Nanobody variants against a DUF6455 domain-containing protein

The starting design is a nanobody (VHH) modelled against a mostly helical surface of a DUF6455 domain-containing protein from Rhodobacterales.

Target sequence: MSDRETLRRHAGLVDKMATTLGVDLQEVAIEGSLRFDEISDAVLRCAECPNPGHCEAFLARYPAASKAPEYCRNTELLSRLIP

Starting design: DVQLVESGGGLVQPGGSLRLSCAASGFTFDAYLMGWFRQAPGKEREFIGTISGRGGRTWYAVSEKGRFTISRDNSKNTLYLQMNSLRPEDTAVYYCAREDFLLPDDEGAYWGQGTLVTVSS

Predicted structure:
């Protein structure tokens, strides 16, 4: 997987994890509760994650959840956005 | 209109340093991941790395180790690439790009016209 494809994979994981926790990242950014640069930081933070395979399996198994897996580097951001 | 204009390329000796600039206009600069690419003669365009909207994080291709540093100055709408310890194989046209992974308003990547870096003794 190319380095750029890795970034695109992790951008998708950030979006899917938020959705699984009940958060629409685009909508919260449009509303002003989230800056767009926070999304870009989250993507790069996710790209440093050692567990992308487990994350993908978690998201495939659970269409909804109350919290992200322990290893998720975006837990602090996502907990701020959960309704 | 989105415009990206690279500058700062030129001829440099092996082992030398060069700083490239990318002037951006036509969009909210600090909302986007910005990246650098290069294309050597006869090769495909190669990803160098990217930087988050407010510069809090950078991410570099595995092949680039410690010689290149990406930064940005959002007050000047400018992206930078600092290149050190240059080698002849770094000879390429260097492009800046706006990345469009999850960002609103734009479904495509935008590239500038490029700036040529030649590393030759």
């Amino acid at each position: 997987m190319s380095d750029r494809e890795t970034l695109r994979r992790h951008a998708g994981l950030v979006d899917k994890m938020a959705t699984t926790l009940g958060v629409d990242l685009q909508e919260v950014a449009i509303e002003g509760s989230l800056r767009f640069d926070e999304i870009s930081d989250a993507v790069l933070r996710c790209a440093e994650c050692p567990n992308p395979g487990h994350c993908e399996a978690f998201l495939a198994r659970y269409p909804a959840a109350s919290k992200a897996p322990e290893y998720c580097r975006n837990t602090e951001l996502l907990s701020r956005l959960i309704p | 209109d989105v415009q990206l204009v690279e500058s700062g390329g030129g001829l440099v000796q092996p082992g030398g340093s060069l700083r490239l600039s990318c002037a951006a206009s036509g969009f909210t600069f600090d909302a986007y991941l910005m990246g650098w690419f290069r294309q050597a003669p006869g090769k495909e365009r190669e990803f160098i790395g990217t930087i988050s909207g407010r510069g809090g994080r950078t991410w570099y291709a595995v092949s680039e180790k410690g010689r290149f540093t990406i930064s940005r100055d959002n007050s000047k709408n400018t992206l930078y690439l600092q290149m050190n310890s240059l080698r002849p194989e770094d000879t390429a046209v260097y492009y800046c790009a706006r990345e469009d992974f999850l960002l609103p308003d734009d479904e495509g990547a935008y590239w500038g016209q490029g700036t040529l870096v030649t590393v030759s003794s």

Numbering is sequential along each chain, not by an antibody scheme. The binder's CDR2 lies across target Asp37 to Glu48, its CDR3 meets the target helix from Arg4 to Asp15, and its framework rests against target Asp3, Arg4 and Leu7. Nothing here is measured in a lab: the structures are predictions, and each effect is judged from the computed interface.

1. What does W59I/A109Y, in CDR2 and CDR3, do to the starting design? The variant underperforms it by far in silico. Binder Trp59 lies against target Asp3, Thr6, Leu7 and Ala47, while binder Ala109 has no consistent partner. Losing the broad indole may matter, but the variant cannot be placed reliably and the edits are not separated.

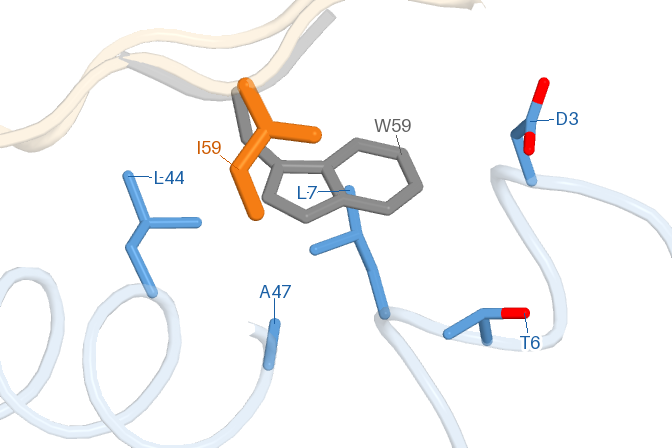
W59I laid onto the earlier pose near target Leu7 and Ala47, with the old side chain gray, the new one orange and target residues blue. Here and below, any dashes link polar atoms that lie close in one sampled model; the description keeps to bonds found in a majority of the models.

2. How does L33F/R54W/G56F/R57K fare, with three new aromatics in CDR1 and CDR2? It underperforms heavily, with no dependable pose. Originally, binder Leu33 touches target Ser40 and Leu44, and the two arginines form salt bridges with target Asp37 and Glu48. Crowding and lost charge pairing are both plausible causes.

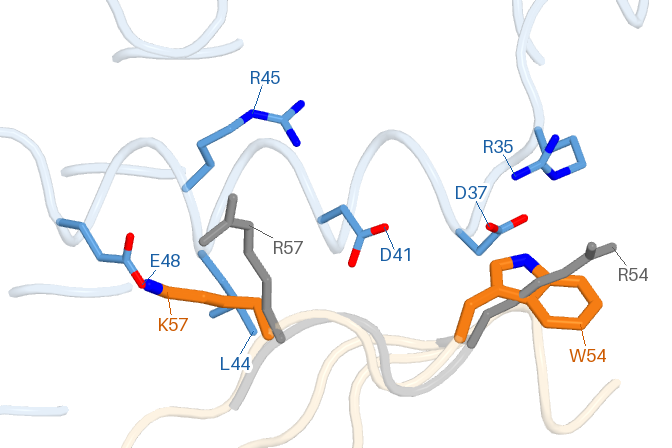
R57K and R54W laid onto the earlier pose, near target Asp37 and Glu48.

3. What follows from L102F alone, in CDR3? It outperforms the start by a wide margin in silico and becomes the working design. The leucine contacts target Ala11 and Asp15, whereas the phenylalanine keeps Ala11 and reaches target Ile39 and Val43. The larger ring probably spans a nonpolar patch between the two helical stretches.

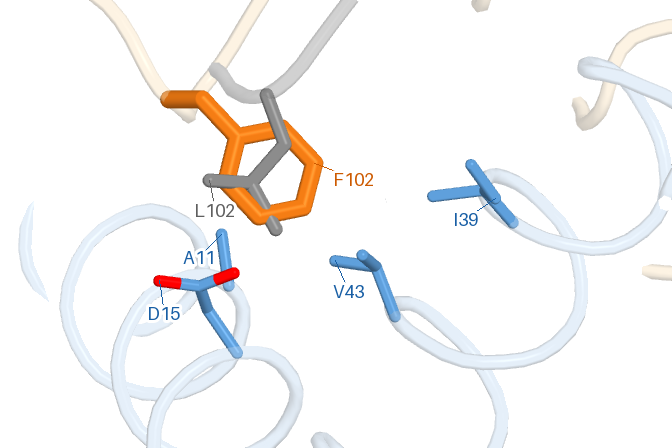
L102F with target Ala11, Asp15, Ile39 and Val43.

4. Where does G56S/A109D, adding polar groups to CDR2 and CDR3, rank? It outperforms the working design and is carried forward. Two glancing contacts become specific: binder Ser56 hydrogen-bonds to target Asp41, and binder Asp109 forms a salt bridge with target Arg4. Binder Arg57 also settles against target Asp41. Either edit could account for the gain.

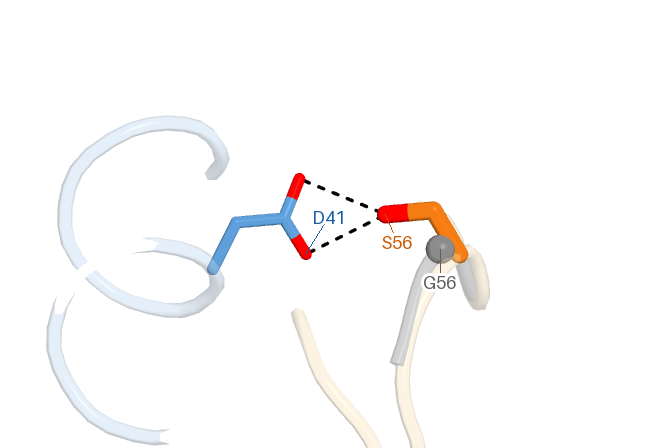
G56S beside target Asp41.

5. What is the effect of I51Y in CDR2? The variant underperforms badly and has no reliable placement. Binder Ile51 only grazes target Leu44, so contacts explain little. This position usually faces the nanobody's core, where tyrosine might disturb the loop's support.

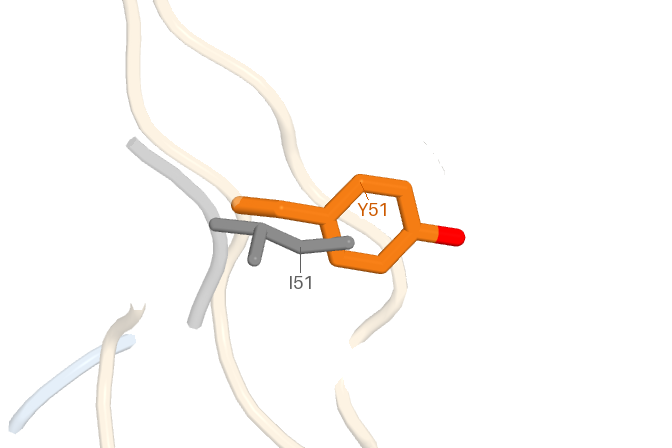
I51Y, with no target residue close enough to draw.

6. How does S52T/S56K/R57S/F101L compare? In silico it underperforms greatly, and its pose is uncertain. The edits alter both binder serines that hydrogen-bond to target Asp41, the arginine paired with target Glu48, and the CDR3 ring against target Arg4, Leu7 and Arg8. Disruption around Asp41 is one candidate, but no edit is isolated.

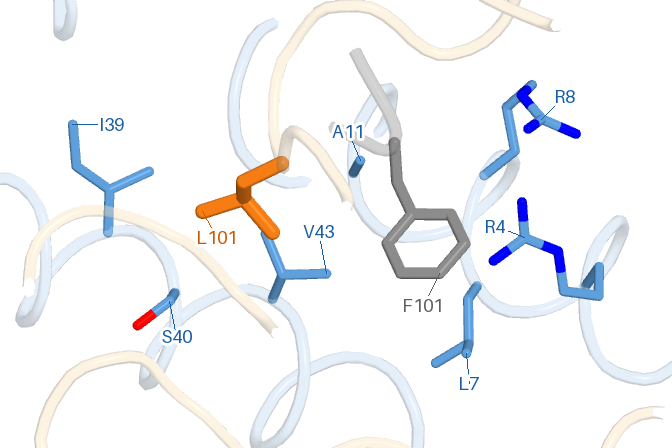
F101L laid onto the earlier pose, near target Arg4, Leu7 and Arg8.

7. What happens with W59Y/P104Q, in CDR2 and CDR3? It underperforms the working design by a large margin. Binder Tyr59 still meets target Leu7 and Ala47 but loses Thr6, and binder Gln104 gives up proline's faint contact with target Arg8. Among other shifts, binder Phe102 leaves target Ala11. A smaller ring or a looser CDR3 could be responsible.

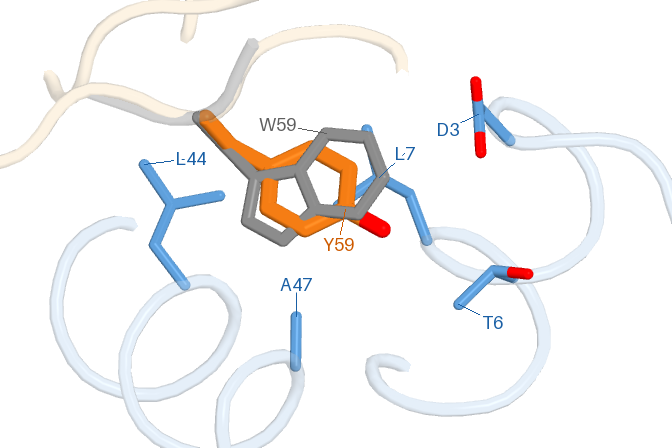
W59Y with target Thr6, Leu7 and Ala47.

8. How does CDR2 respond to G53H/T58L? The pair underperforms severely, yielding no trustworthy pose. Binder Gly53 hydrogen-bonds through its backbone to target Ser40, while binder Thr58 only brushes target Leu44 and Glu48. Such a close backbone approach may leave no room for histidine, though the leucine could contribute too.

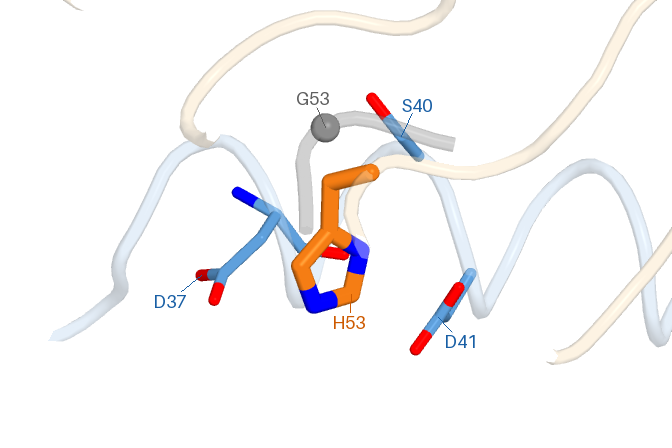
G53H with target Asp37, Ser40 and Asp41.

9. What comes of S56G/R57N/F101L/L103F? It underperforms by far in silico. Binder Asn57 hydrogen-bonds to target Asp41, but the serine's bond to that residue and the salt bridge to target Glu48 disappear. In CDR3, Leu101 only skims target Ala11 and Val43, and binder Phe103 finds no steady partner. The new bonds apparently cannot offset the combined losses.

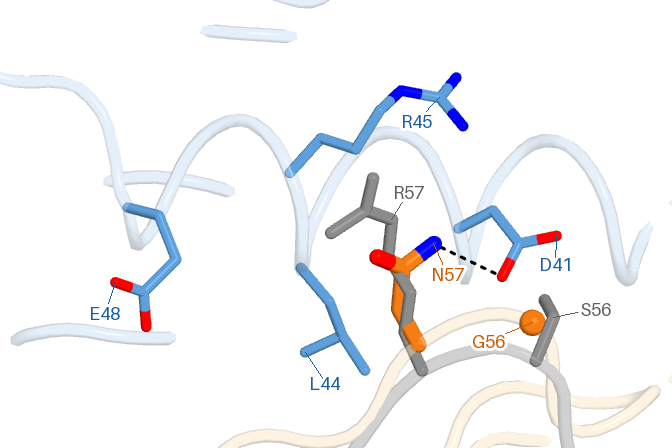
R57N and S56G with target Asp41, Leu44, Arg45 and Glu48.

10. Where does T50M/D109Y stand? It strongly underperforms, and no convincing complex emerges. Binder Thr50 sits against target Leu44, where a long methionine may not fit, and tyrosine cannot reproduce the aspartate's salt bridge to target Arg4. Their separate costs are unknown.

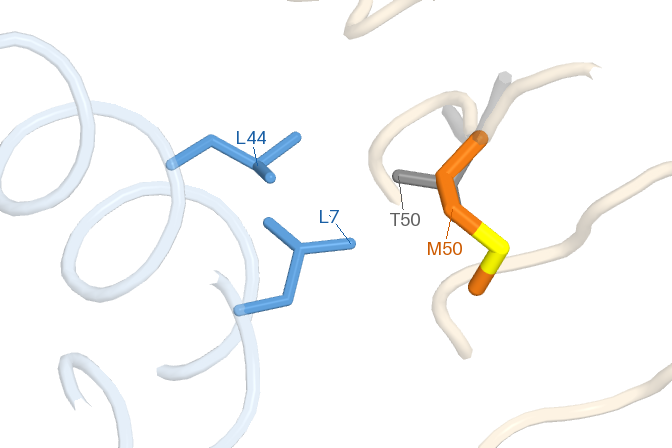
T50M with target Leu7 and Leu44.

11. What does R54K/R57W/P104E/D105E bring? This variant underperforms sharply and lacks a settled pose. It replaces the CDR2 arginines paired with target Asp37 and Glu48, plus two CDR3 residues at the fringe of target Arg8. Glutamates might attract that arginine, but any such benefit appears outweighed.

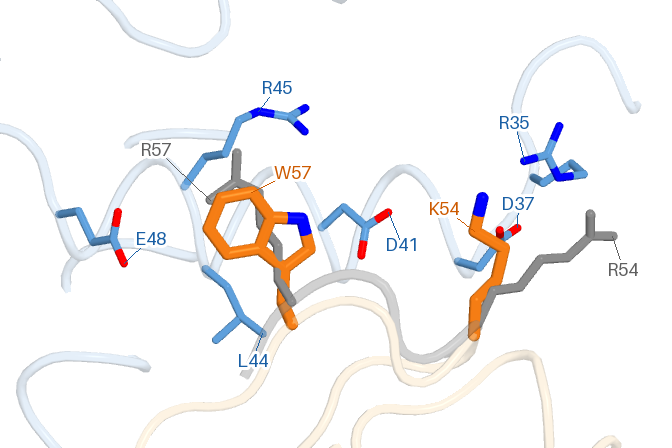
R57W and R54K with target Arg35, Asp37, Arg45 and Glu48.

12. How does F101L/F102M, replacing both CDR3 phenylalanines, perform? In silico it underperforms by a wide gap. Binder Leu101 keeps target Leu7 and Arg8 but loses Arg4. Binder Met102 keeps target Ala11 and Asp15 but loses Ile39 and Val43, suggesting that a flexible chain covers this patch less well than a ring.

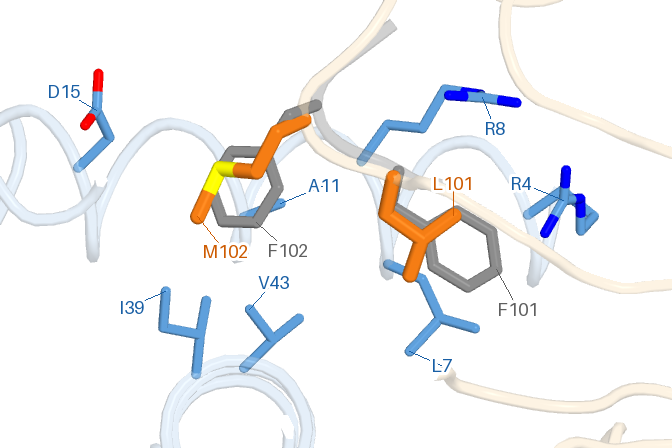
F102M and F101L with target Leu7, Ala11, Ile39 and Val43.

13. What about F101L/F102L at the same positions? It too underperforms greatly. Binder Leu101 again loses target Arg4, and binder Leu102 reaches target Ile39 but not Val43. Together with trial 3, this points to the ring at binder position 102 as important.

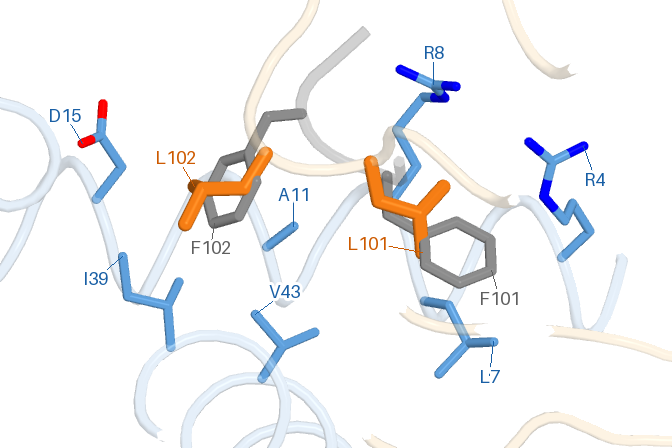
F102L and F101L with target Leu7, Ala11, Ile39 and Val43.

14. How does I51Y/D109Q turn out? It underperforms heavily, without a reliable pose. Glutamine removes the charge that pairs with target Arg4, but I51Y alone gives a similar result in trial 5, so little can be inferred about binder position 109.

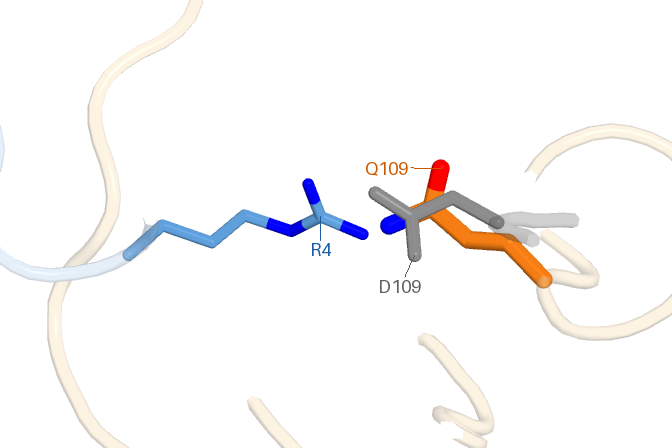
D109Q beside target Arg4.

15. What results from T50I/R57H/F101L/D109T, across CDR2 and CDR3? It outperforms the working design in silico and replaces it. Binder Ile50 offers target Leu44 a more hydrophobic neighbor. Binder His57 hydrogen-bonds to target Asp41 and, being mostly neutral, probably eases repulsion from target Arg45, while binder Leu101 retains target Leu7 and Arg8. The salt bridges from binder positions 57 and 109 vanish, as does the hydrogen bond from binder Ser56, so these are dispensable here. Credit belongs to the whole set.

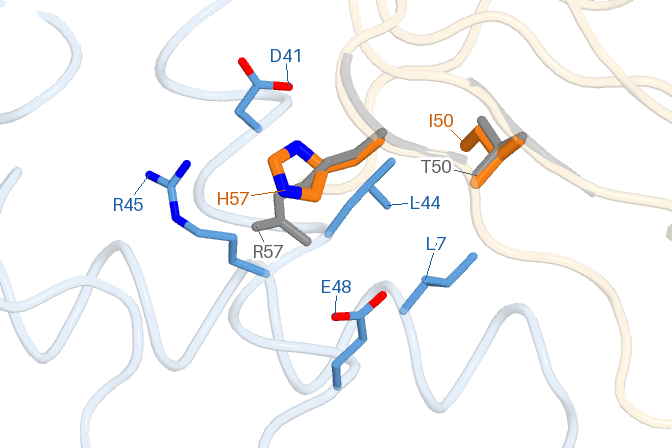
R57H and T50I with target Asp41, Leu44 and Arg45.

16. What does S52V do in CDR2? The variant underperforms the new working design by far. Valine still touches target Ser40 and Asp41 and adds Leu44, but has no hydroxyl to bond with Asp41. Binder Gly53 loses its bond to target Ser40, and binder Leu33 loses its packing. Hydrogen bonds gained by binder Ser56 and Leu101 apparently do not compensate.

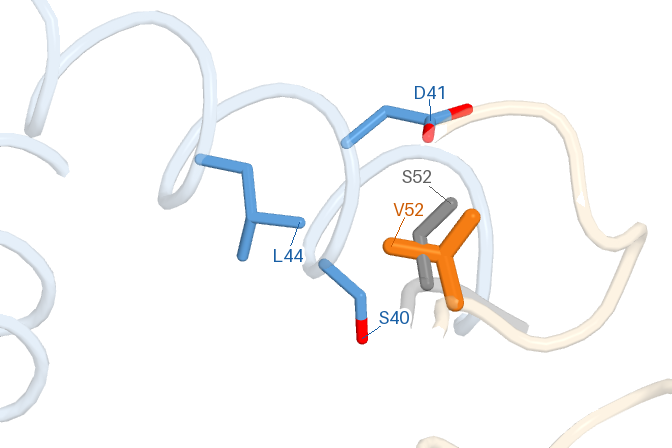
S52V with target Ser40, Asp41 and Leu44.

17. How does S52M fare at that site? It underperforms severely in silico and cannot be placed with confidence. Like valine, methionine is larger than serine and lacks its hydroxyl, suggesting that the space beside target Ser40 and Asp41 suits a small hydrogen-bond donor.

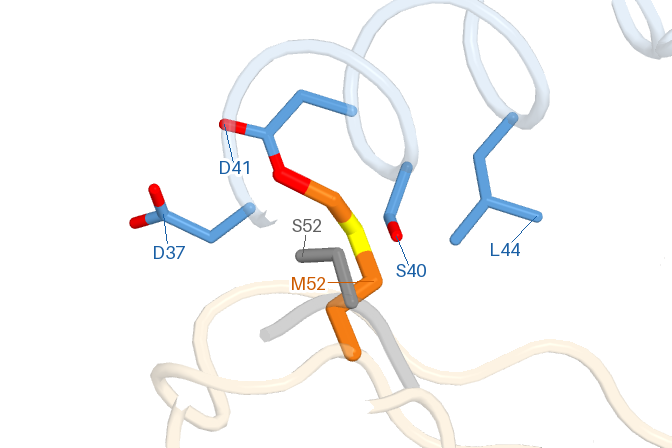
S52M with target Asp37, Ser40, Asp41 and Leu44.

The best design comes from trial 15 and differs from the start by T50I/G56S/R57H/F101L/L102F/A109T. It far outperforms the start in silico, with a confidently predicted interface.

Final design: DVQLVESGGGLVQPGGSLRLSCAASGFTFDAYLMGWFRQAPGKEREFIGIISGRGSHTWYAVSEKGRFTISRDNSKNTLYLQMNSLRPEDTAVYYCAREDLFLPDDEGTYWGQGTLVTVSS

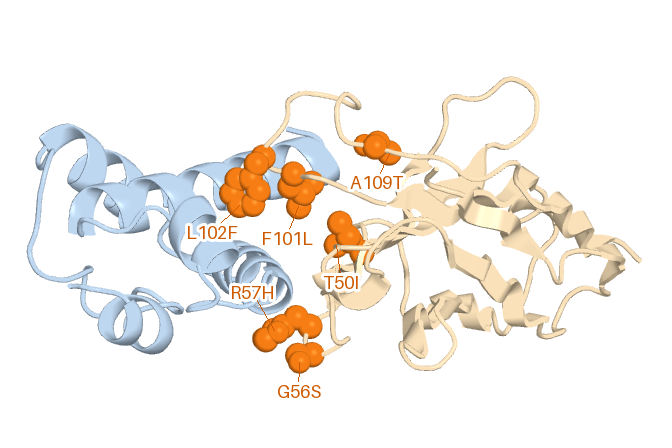
The whole final complex, with the target pale blue, the binder pale orange and side chains that differ from the start as orange spheres.

Against this target, the predictions most clearly favor phenylalanine at binder position 102, covering target Ala11, Ile39 and Val43, and serine at binder position 52, bonded to target Asp41. Combined edits suggest more tentatively that the binder should have glycine at 53, tryptophan at 59, a compact hydrophobe at 50 and a histidine at 57 that can bond to target Asp41. Leucine at 101 and threonine at 109 are acceptable in that company.

The favored interface also retains the salt bridges from binder Arg54 and Glu99 to target Asp37 and Arg4, binder Leu33 against target Ser40 and Leu44, and framework Phe37 and Phe47 against the target's first helix. The predictions argue against tyrosine at binder position 51, larger nonpolar residues at 52, leucine or methionine at 102, and, less certainly, added bulk in the CDR2 turn.